Side-chain swaps in an antibody Fv against a bacterial NifU domain protein

The target is a bacterial NIF system FeS cluster assembly NifU C-terminal domain-containing protein.

Target sequence: MSLLDQVEAALDTIRPYLLTDGGNVSVEEITPENVVKLKLLGACGSCPMSIMTLKAGIEEAIKKAVPEITGVEAVNLTDIDDPNAVLPENLR

Starting Fv, with VH and VL each numbered sequentially: VH: QVQLVQSGAELKKPGSSVKVSCKASGYTFTKFNMNWVKQAPGQGLEWIGRITPFDGSTHYNQDFKDKATLTVDKSTNTAYMELSSLRSEDTAVYYCARQIFQHFPDWGQGTLVTVSS VL: DIQMTQSPSTLSASVGDRVTITCKASENIDVLLSWYQQKPGKAPKLLIYGAKNLETGVPSRFSGSGSGTDFTLTISSLQPDDFATYYCGQNRGFTATFGQGTKVEVK

Predicted complex (target, then binder):
């Protein structure tokens, strides 16, 4: 059973919470240091949860289920007010 | 791990107020909402409201919006609930509970507030 | 607000029994339902989240099912530690609500 399969199983337990707000998550890679790099998908326009709270909840879910994981990073988050901000893929 | 430690039991007279504390440890306090729940003697669980510690914003059960006031102190990782104009029906155990997504995995031990004449 | 209705309110059972508790939501909540266990003098303890996912440390004799408005908590073989009151809860949107509780007591 791969580390990726275990991380995906952990994400599946919390995906219903993301889908309710029109969002999802994809795993982009797991680094040699066991850091999960993910992409947050969808818009959280009506979501009562901040992006930082959302990421923290996802990280806790992964680390609880897969203790080998040392960290979780979102690769597509930018400051909304940044003139170089990048929209999530599913909004382009 | 995650702990929520609440202040001790209170015995109050009608018309007074009480402030219950909930000290959090074992997680980043500002990243998760804190909820408060009432349980009257022999009764079920009733949600009072929640507070977002990052910015202090609140959402209240309509039945409690004139009864409860939720605040936080980020420097001490402590959430507070103040109950005003206490009446006998406010006698209950009050819980704080940490929210992850939409569920409550971590609860304080409860604070009994007794209101008697 | 979303009302949660549990049944039965009280259930008498013996060790080894299969116990089934139901929870009905007044409107669709997808699978966003949680189950909590509470023993006298103790805080509620999360058992199941997302209708079917066991919280860490919860025995596998507990299971959850359902979606939409109708949900079930099942204890496959009741143990002495399982005599308690059980609550379903939802927190979709701005207001959280709980069922009225189901007390499972010794027969």
């Amino acid at each position: 059973m791969s580390l990726l399969d275990q991380v995906e199983a952990a994400l599946d337990t919390i995906r219903p919470y993301l889908l309710t707000d029109g969002g999802n998550v994809s795993v982009e890679e797991i680094t040699p240091e066991n850091v999960v790099k993910l992409k947050l998908l969808g818009a959280c326009g009506s979501c009562p949860m901040s992006i930082m709270t959302l990421k923290a909840g996802i990280e806790e879910a992964i680390k609880k289920a897969v203790p080998e994981i040392t960290g979780v990073e979102a690769v597509n988050l930018t400051d909304i007010d940044d003139p170089n901000a990048v929209l999530p893929e599913n909004l382009r | 791990q995650v702990q929520l430690v609440q202040s001790g039991a209170e015995l109050k007279k009608p018309g007074s107020s009480v402030k219950v504390s909930c000290k959090a440890s074992g997680y980043t306090f500002t990243k998760f909402n804190m909820n408060w729940v009432k349980q009257a003697p022999g009764q079920g669980l009733e949600w009072i409201g929640r507070i977002t510690p990052f910015d202090g914003s609140t959402h209240y059960n309509q039945d409690f919006k004139d009864k409860a006031t939720l605040t936080v102190d980020k420097s001490t990782n402590t959430a507070y609930m103040e109950l005003s104009s206490l009446r006998s029906e406010d006698t209950a155990v009050y819980y704080c509970a940490r929210q992850i997504f939409q569920h409550f995995p971590d609860w304080g031990q409860g604070t009994l507030v007794t209101v008697s004449s | 607000d979303i009302q949660m209705t549990q049944s039965p309110s009280t259930l008498s059972a013996s060790v080894g029994d299969r116990v089934t508790i139901t929870c009905k939501a007044s409107e669709n909540i997808d699978v966003l339902l949680s189950w909590y266990q509470q023993k006298p003098g103790k805080a509620p303890k999360l058992l199941i989240y997302g209708a079917k996912n066991l919280e860490t440390g919860v025995p596998s004799r507990f299971s959850g099912s359902g979606s939409g408005t109708d949900f079930t908590l099942t204890i496959s073989s009741l143990q002495p530690d399982d005599f308690a009151t059980y609550y379903c809860g939802q927190n979709r949107g701005f207001t959280a609500t709980f069922g009225q509780g189901t007390k499972v007591e010794v027969k």

All structures and binding outcomes here are computational predictions, and none has been measured.

Design 1. What does VH F101Y do to a CDR-H3 ring that rests against target I14, Y17, M49, G57 and I58? Result: The design is predicted to bind far worse than the start, which is kept. No reliable complex emerges, but the added hydroxyl may be hard to bury among these largely nonpolar neighbours.

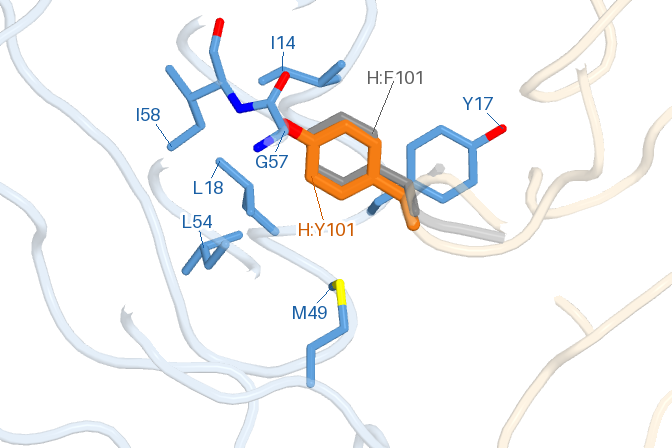
VH F101Y near target I14, Y17, M49 and I58, with the old side chain gray, the new one orange and target residues blue. Throughout, dashed lines are the polar contacts of just the one model drawn; the text goes by what most predictions agree on, which may be fewer bonds.

Design 2. How does VH F101W fare, putting a larger ring where phenylalanine meets that same patch? Result: Predicted binding is again far worse, so F101 stays. The model cannot place this Fv with confidence. Both bigger aromatics lose, which suggests a site with little room to spare.

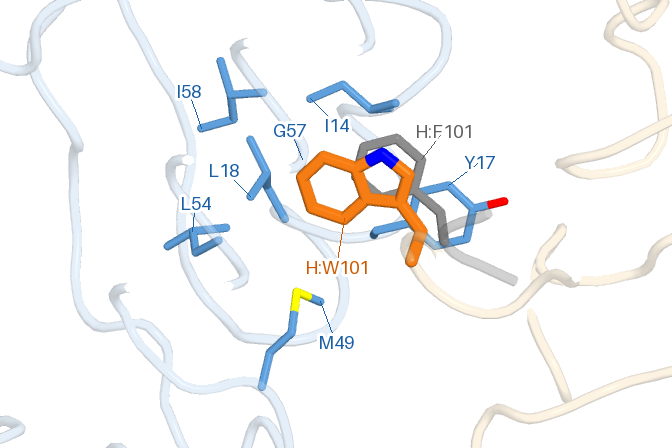
VH F101W among target I14, Y17, L18, M49, L54, G57 and I58.

Design 3. VL N53 in CDR-L2 touches target T13 and hydrogen-bonds to its backbone. What follows from VL N53R? Result: This design is predicted to bind worse than the start and is dropped. Arginine still touches target T13 but bonds to the backbone of D12, while VH F54 gains contact with target P83. These contacts do not clearly explain the loss.

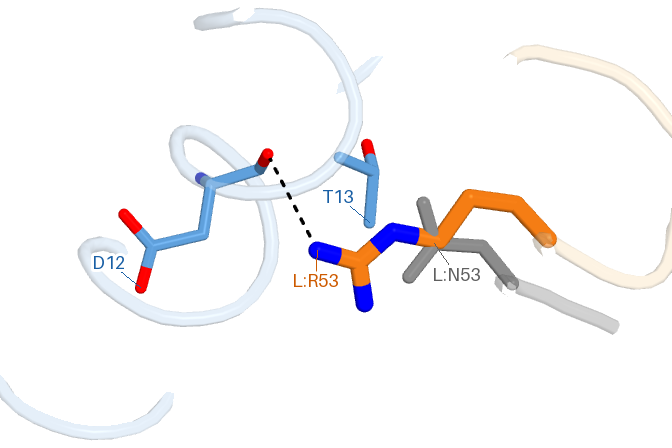
VL N53R beside target D12 and T13.

Design 4. What happens with VH N33Y/F54H plus VL N91D, at positions in CDR-H1, CDR-H2 and CDR-L3 that have no steady contact with the target? Result: Predicted to bind better, this becomes the best design so far, and all three swaps carry forward. VH Y33 lies against target M49 and hydrogen-bonds to the backbone of P48 and M49. VH H54 meets target M52, and VL D91 hydrogen-bonds to target Y17, though VH F32 loses target G57. The new hydrogen bonds plausibly help, but this design cannot separate the swaps.

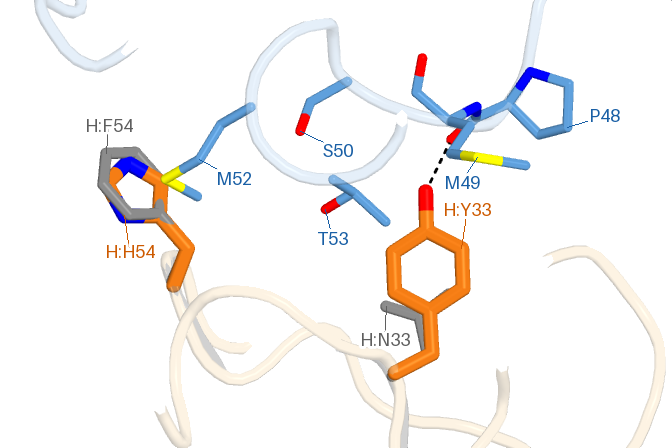
VH N33Y/F54H with target P48, M49, S50, M52 and T53.

Design 5. With VH H54 now against target M52, does restoring phenylalanine through VH H54F matter? Result: Predicted binding is about the same, and H54 is retained. Phenylalanine touches target M52 and P83. Since either ring serves, the previous gain probably came from VH N33Y, VL N91D or both.

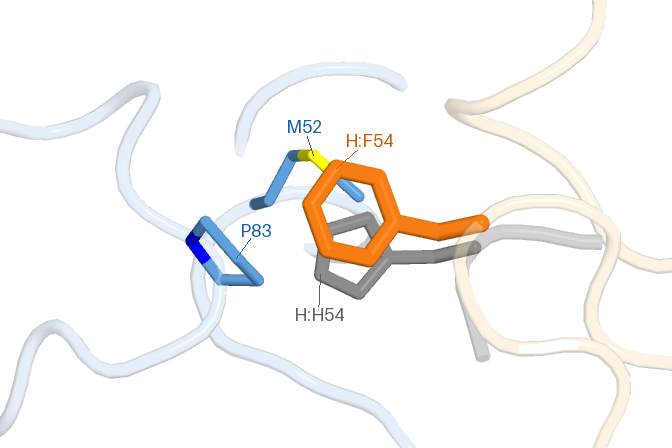
VH H54F next to target M52 and P83.

Design 6. VH R98, at the base of CDR-H3, forms a salt bridge with target E60. What is the effect of VH R98F? Result: The Fv is predicted to bind far worse than the best design so far, so arginine remains. Phenylalanine makes no lasting target contact. The likely cost is that the acidic E60 loses its positive partner.

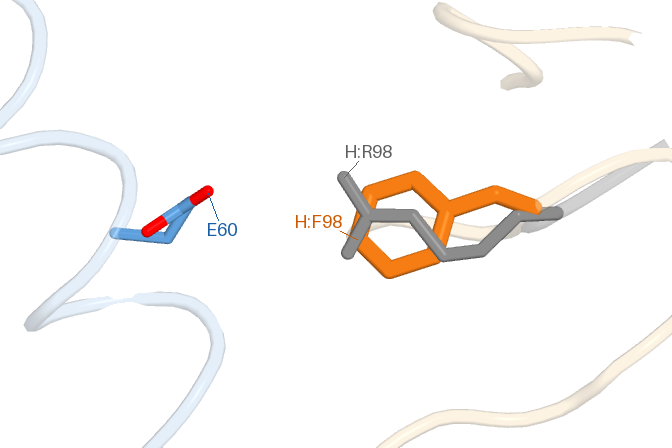
VH R98F and target E60.

Design 7. What comes of VH R98K/F101W plus VL F94L, which change the partner of target E60, the ring in the nonpolar patch and a CDR-L3 contact with target P48? Result: The combination is predicted to bind far worse, and none of it is kept. Lysine preserves the salt bridge, tryptophan trades target M49 for L54, and leucine loses P48. VH Q102 also leaves target Y17. Tryptophan is a suspect given design 2, although the other swaps may contribute.

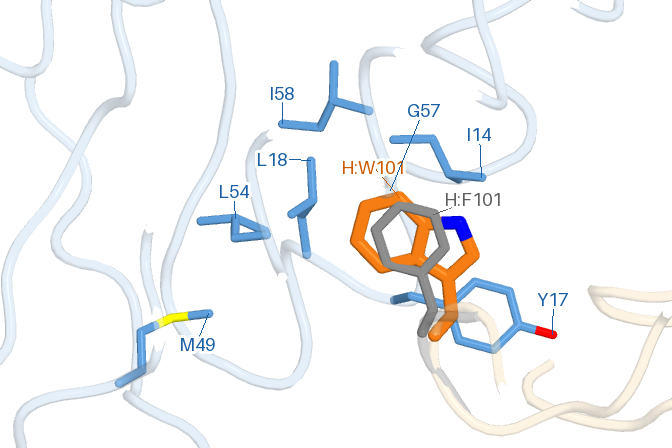
VH F101W with target I14, Y17, L18, M49, L54, G57 and I58.

Design 8. In CDR-H1, VH K31 lies along target M52 and A56, bonds through its backbone to T53 and forms a salt bridge with D81. How does VH K31I compare? Result: Binding is predicted to be far worse, and K31 stays. There is no trustworthy pose to inspect. Short, branched isoleucine cannot pair with target D81 and may also fit poorly where the flexible lysine lay.

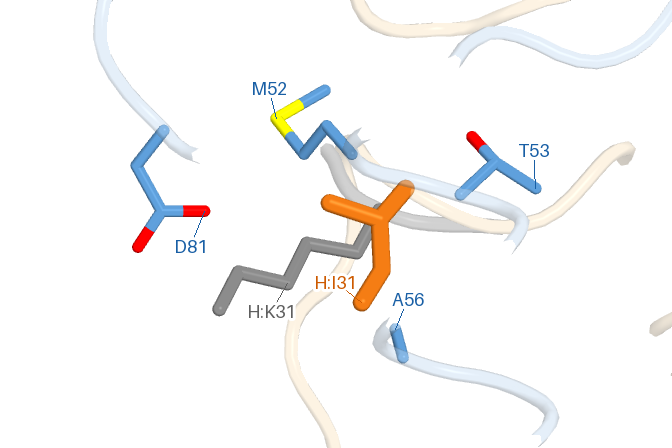
VH K31I laid onto the earlier design's pose, with target M52, T53, A56 and D81.

Design 9. What does VH I100L/Q102K do in CDR-H3, where isoleucine touches target E60 and glutamine touches target Y17? Result: The design is predicted to bind better, and both swaps enter the best design so far. Leucine reaches target G57 as well as E60, while lysine keeps the Y17 contact and forms a salt bridge with target D21. A closer fit to the helix, the added charge pair or both could account for the gain.

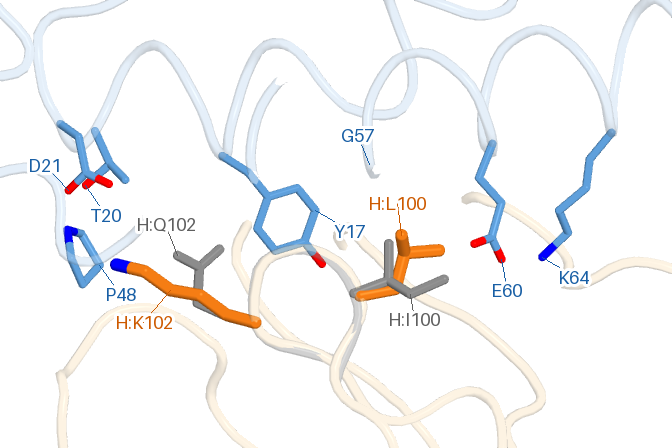
VH I100L/Q102K near target Y17, T20, D21, G57 and E60.

Design 10. VH H103 in CDR-H3 both touches and hydrogen-bonds to target Y17. What happens on making VH H103F? Result: Better binding is predicted, making this the best design so far. Phenylalanine sits against Y17 without the hydrogen bond. VL D91 also loses its contact with target Y17, while VL R92 gains a hydrogen bond to target T20. Nonpolar ring packing may be worth more here than the lost polar bonds, which have to compete with water.

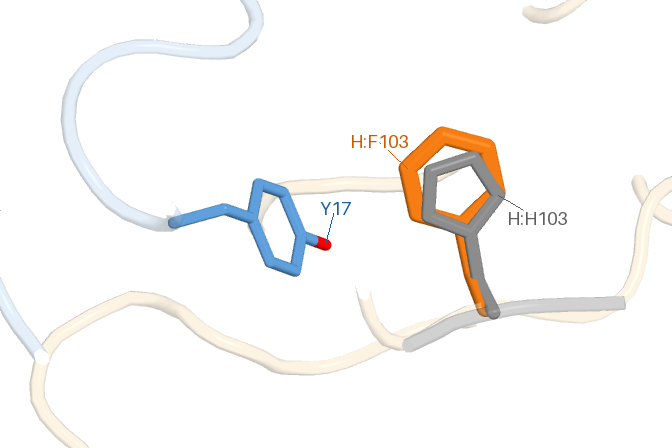
VH H103F beside target Y17.

Design 11. How does VH F103L fare, replacing that ring against target Y17 with a branched aliphatic side chain? Result: It is predicted to bind worse, so F103 is kept. Leucine still touches Y17, and VL D91 regains its bond there. However, VH K102 leaves target Y17, the bonds from VL N53 to target T13 and VL R92 to target T20 disappear, and VH D106 sits near the like-charged target E60. Hydrophobicity alone seems insufficient, and a flat ring may better support the surrounding contacts.

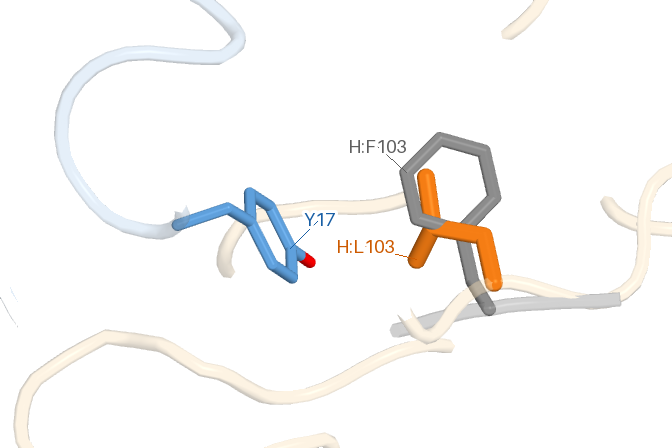
VH F103L beside target Y17.

Design 12. VH Y33 bonds to the backbone of target P48 and M49, VH L100 touches target G57 and E60, and VH F101 occupies the nonpolar patch. What does VH Y33H/L100V/F101S bring? Result: This Fv is predicted to bind far worse and is set aside. Its position on the target is uncertain. All three side chains shrink, so lost reach and packing are likely, but no single swap can be blamed.

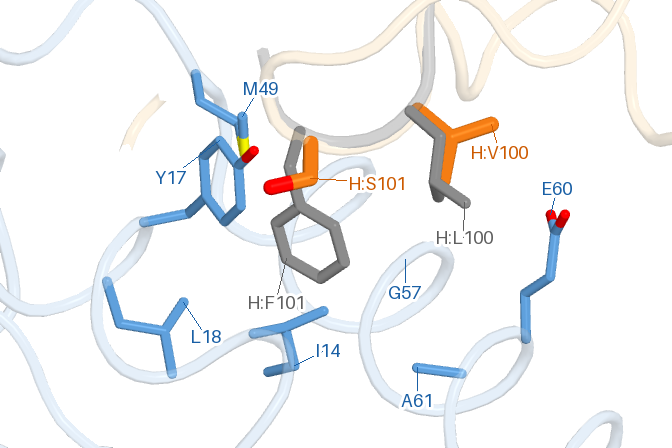
VH L100V/F101S laid onto the earlier design's pose, near target I14, Y17, L18, G57 and E60.

Design 13. In CDR-L2, the backbone of VL G50 bonds to target Y17, and VL N53 bonds to the backbone of target T13. What about VL G50M/N53S? Result: Far worse binding is predicted, and neither swap is adopted. Methionine touches target Y17 and serine only grazes T13, with both hydrogen bonds gone. VH F101, VH F103 and VL L32 lose contact with target L18, Y17 and P16, respectively. Methionine may crowd this helix, though the shorter serine could share responsibility.

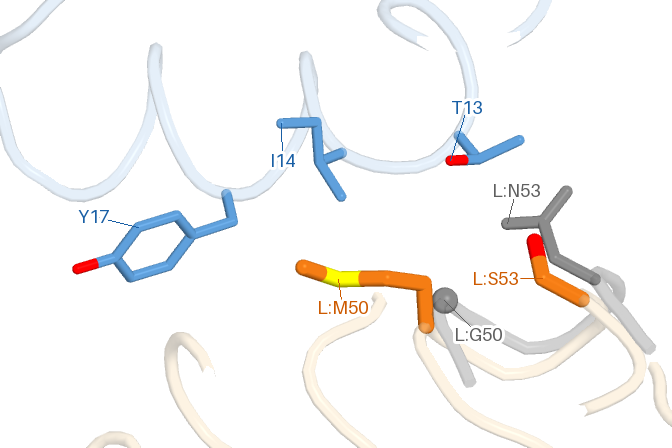
VL G50M/N53S with target T13, I14 and Y17.

Design 14. What does VH R98Y do, putting a ring with a hydroxyl in place of the arginine paired with target E60? Result: The design is predicted to bind worse, leaving R98 in place. Tyrosine only brushes E60. VH F32 gains target G57, but VL R92 loses its bond to target T20. As in design 6, a neutral ring appears to be a poor substitute for the charge.

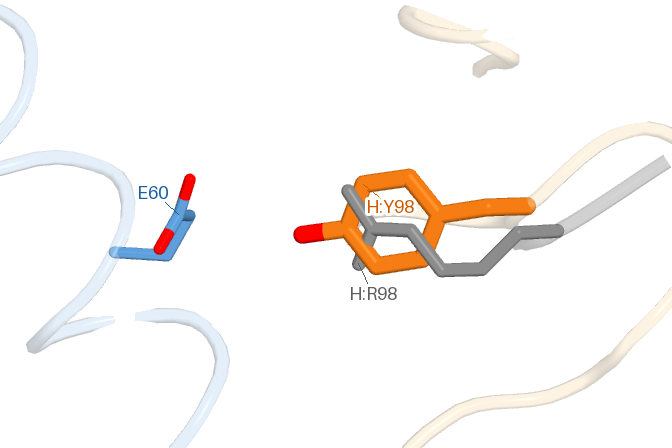
VH R98Y and target E60.

Design 15. VH F32 in CDR-H1 rests on target A56. How does VH F32A affect the complex? Result: Predicted binding is worse, and F32 stays. Alanine makes only faint contact with target T53. The hydrogen bonds from VH K31 to target T53 and VL R92 to target T20 are lost, although VL D91 regains target Y17. The ring probably helps position its loop as well as covering the helix.

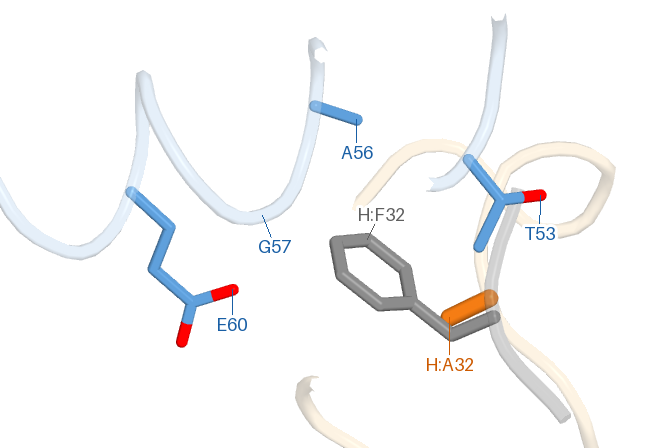
VH F32A near target T53, A56, G57 and E60.

The best overall is design 10, carrying VH N33Y/F54H/I100L/Q102K/H103F and VL N91D. It is predicted to bind far better than the start, with a confidently modelled interface.

Final sequence: VH: QVQLVQSGAELKKPGSSVKVSCKASGYTFTKFYMNWVKQAPGQGLEWIGRITPHDGSTHYNQDFKDKATLTVDKSTNTAYMELSSLRSEDTAVYYCARQLFKFFPDWGQGTLVTVSS VL: DIQMTQSPSTLSASVGDRVTITCKASENIDVLLSWYQQKPGKAPKLLIYGAKNLETGVPSRFSGSGSGTDFTLTISSLQPDDFATYYCGQDRGFTATFGQGTKVEVK

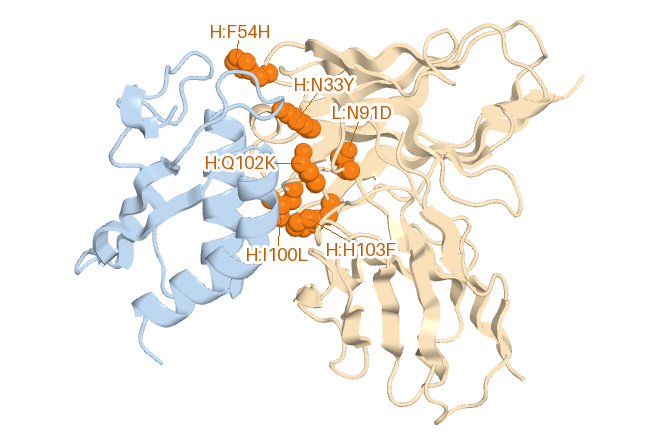
The whole final complex, with the target pale blue, the binder pale orange and side chains that differ from the start as orange spheres.

What does this target want from a binder? The predictions favor closely fitted nonpolar side chains against its helices: phenylalanine at VH 101 for target I14, Y17, L18, G57 and I58, at VH 103 for target Y17, and at VH 32 for target A56. Around these they favor positive partners for the target's acids, with VH R98 facing target E60 and VH K31 facing target D81.

VH L100 and K102 are favored as a pair, though in the final model the lysine touches target Y17 and T20 without the D21 salt bridge. The favored design also makes hydrogen bonds from VH Y33 to the target's P48–M49 loop, VL G50 to target Y17 and VL N53 to target T13. VH 54 accepts either histidine or phenylalanine.

The predictions argue against larger rings at VH 101, neutral replacements at VH 31 or 98, losing the ring at VH 32 or 103, arginine at VL 53, and the VL G50M/N53S pair.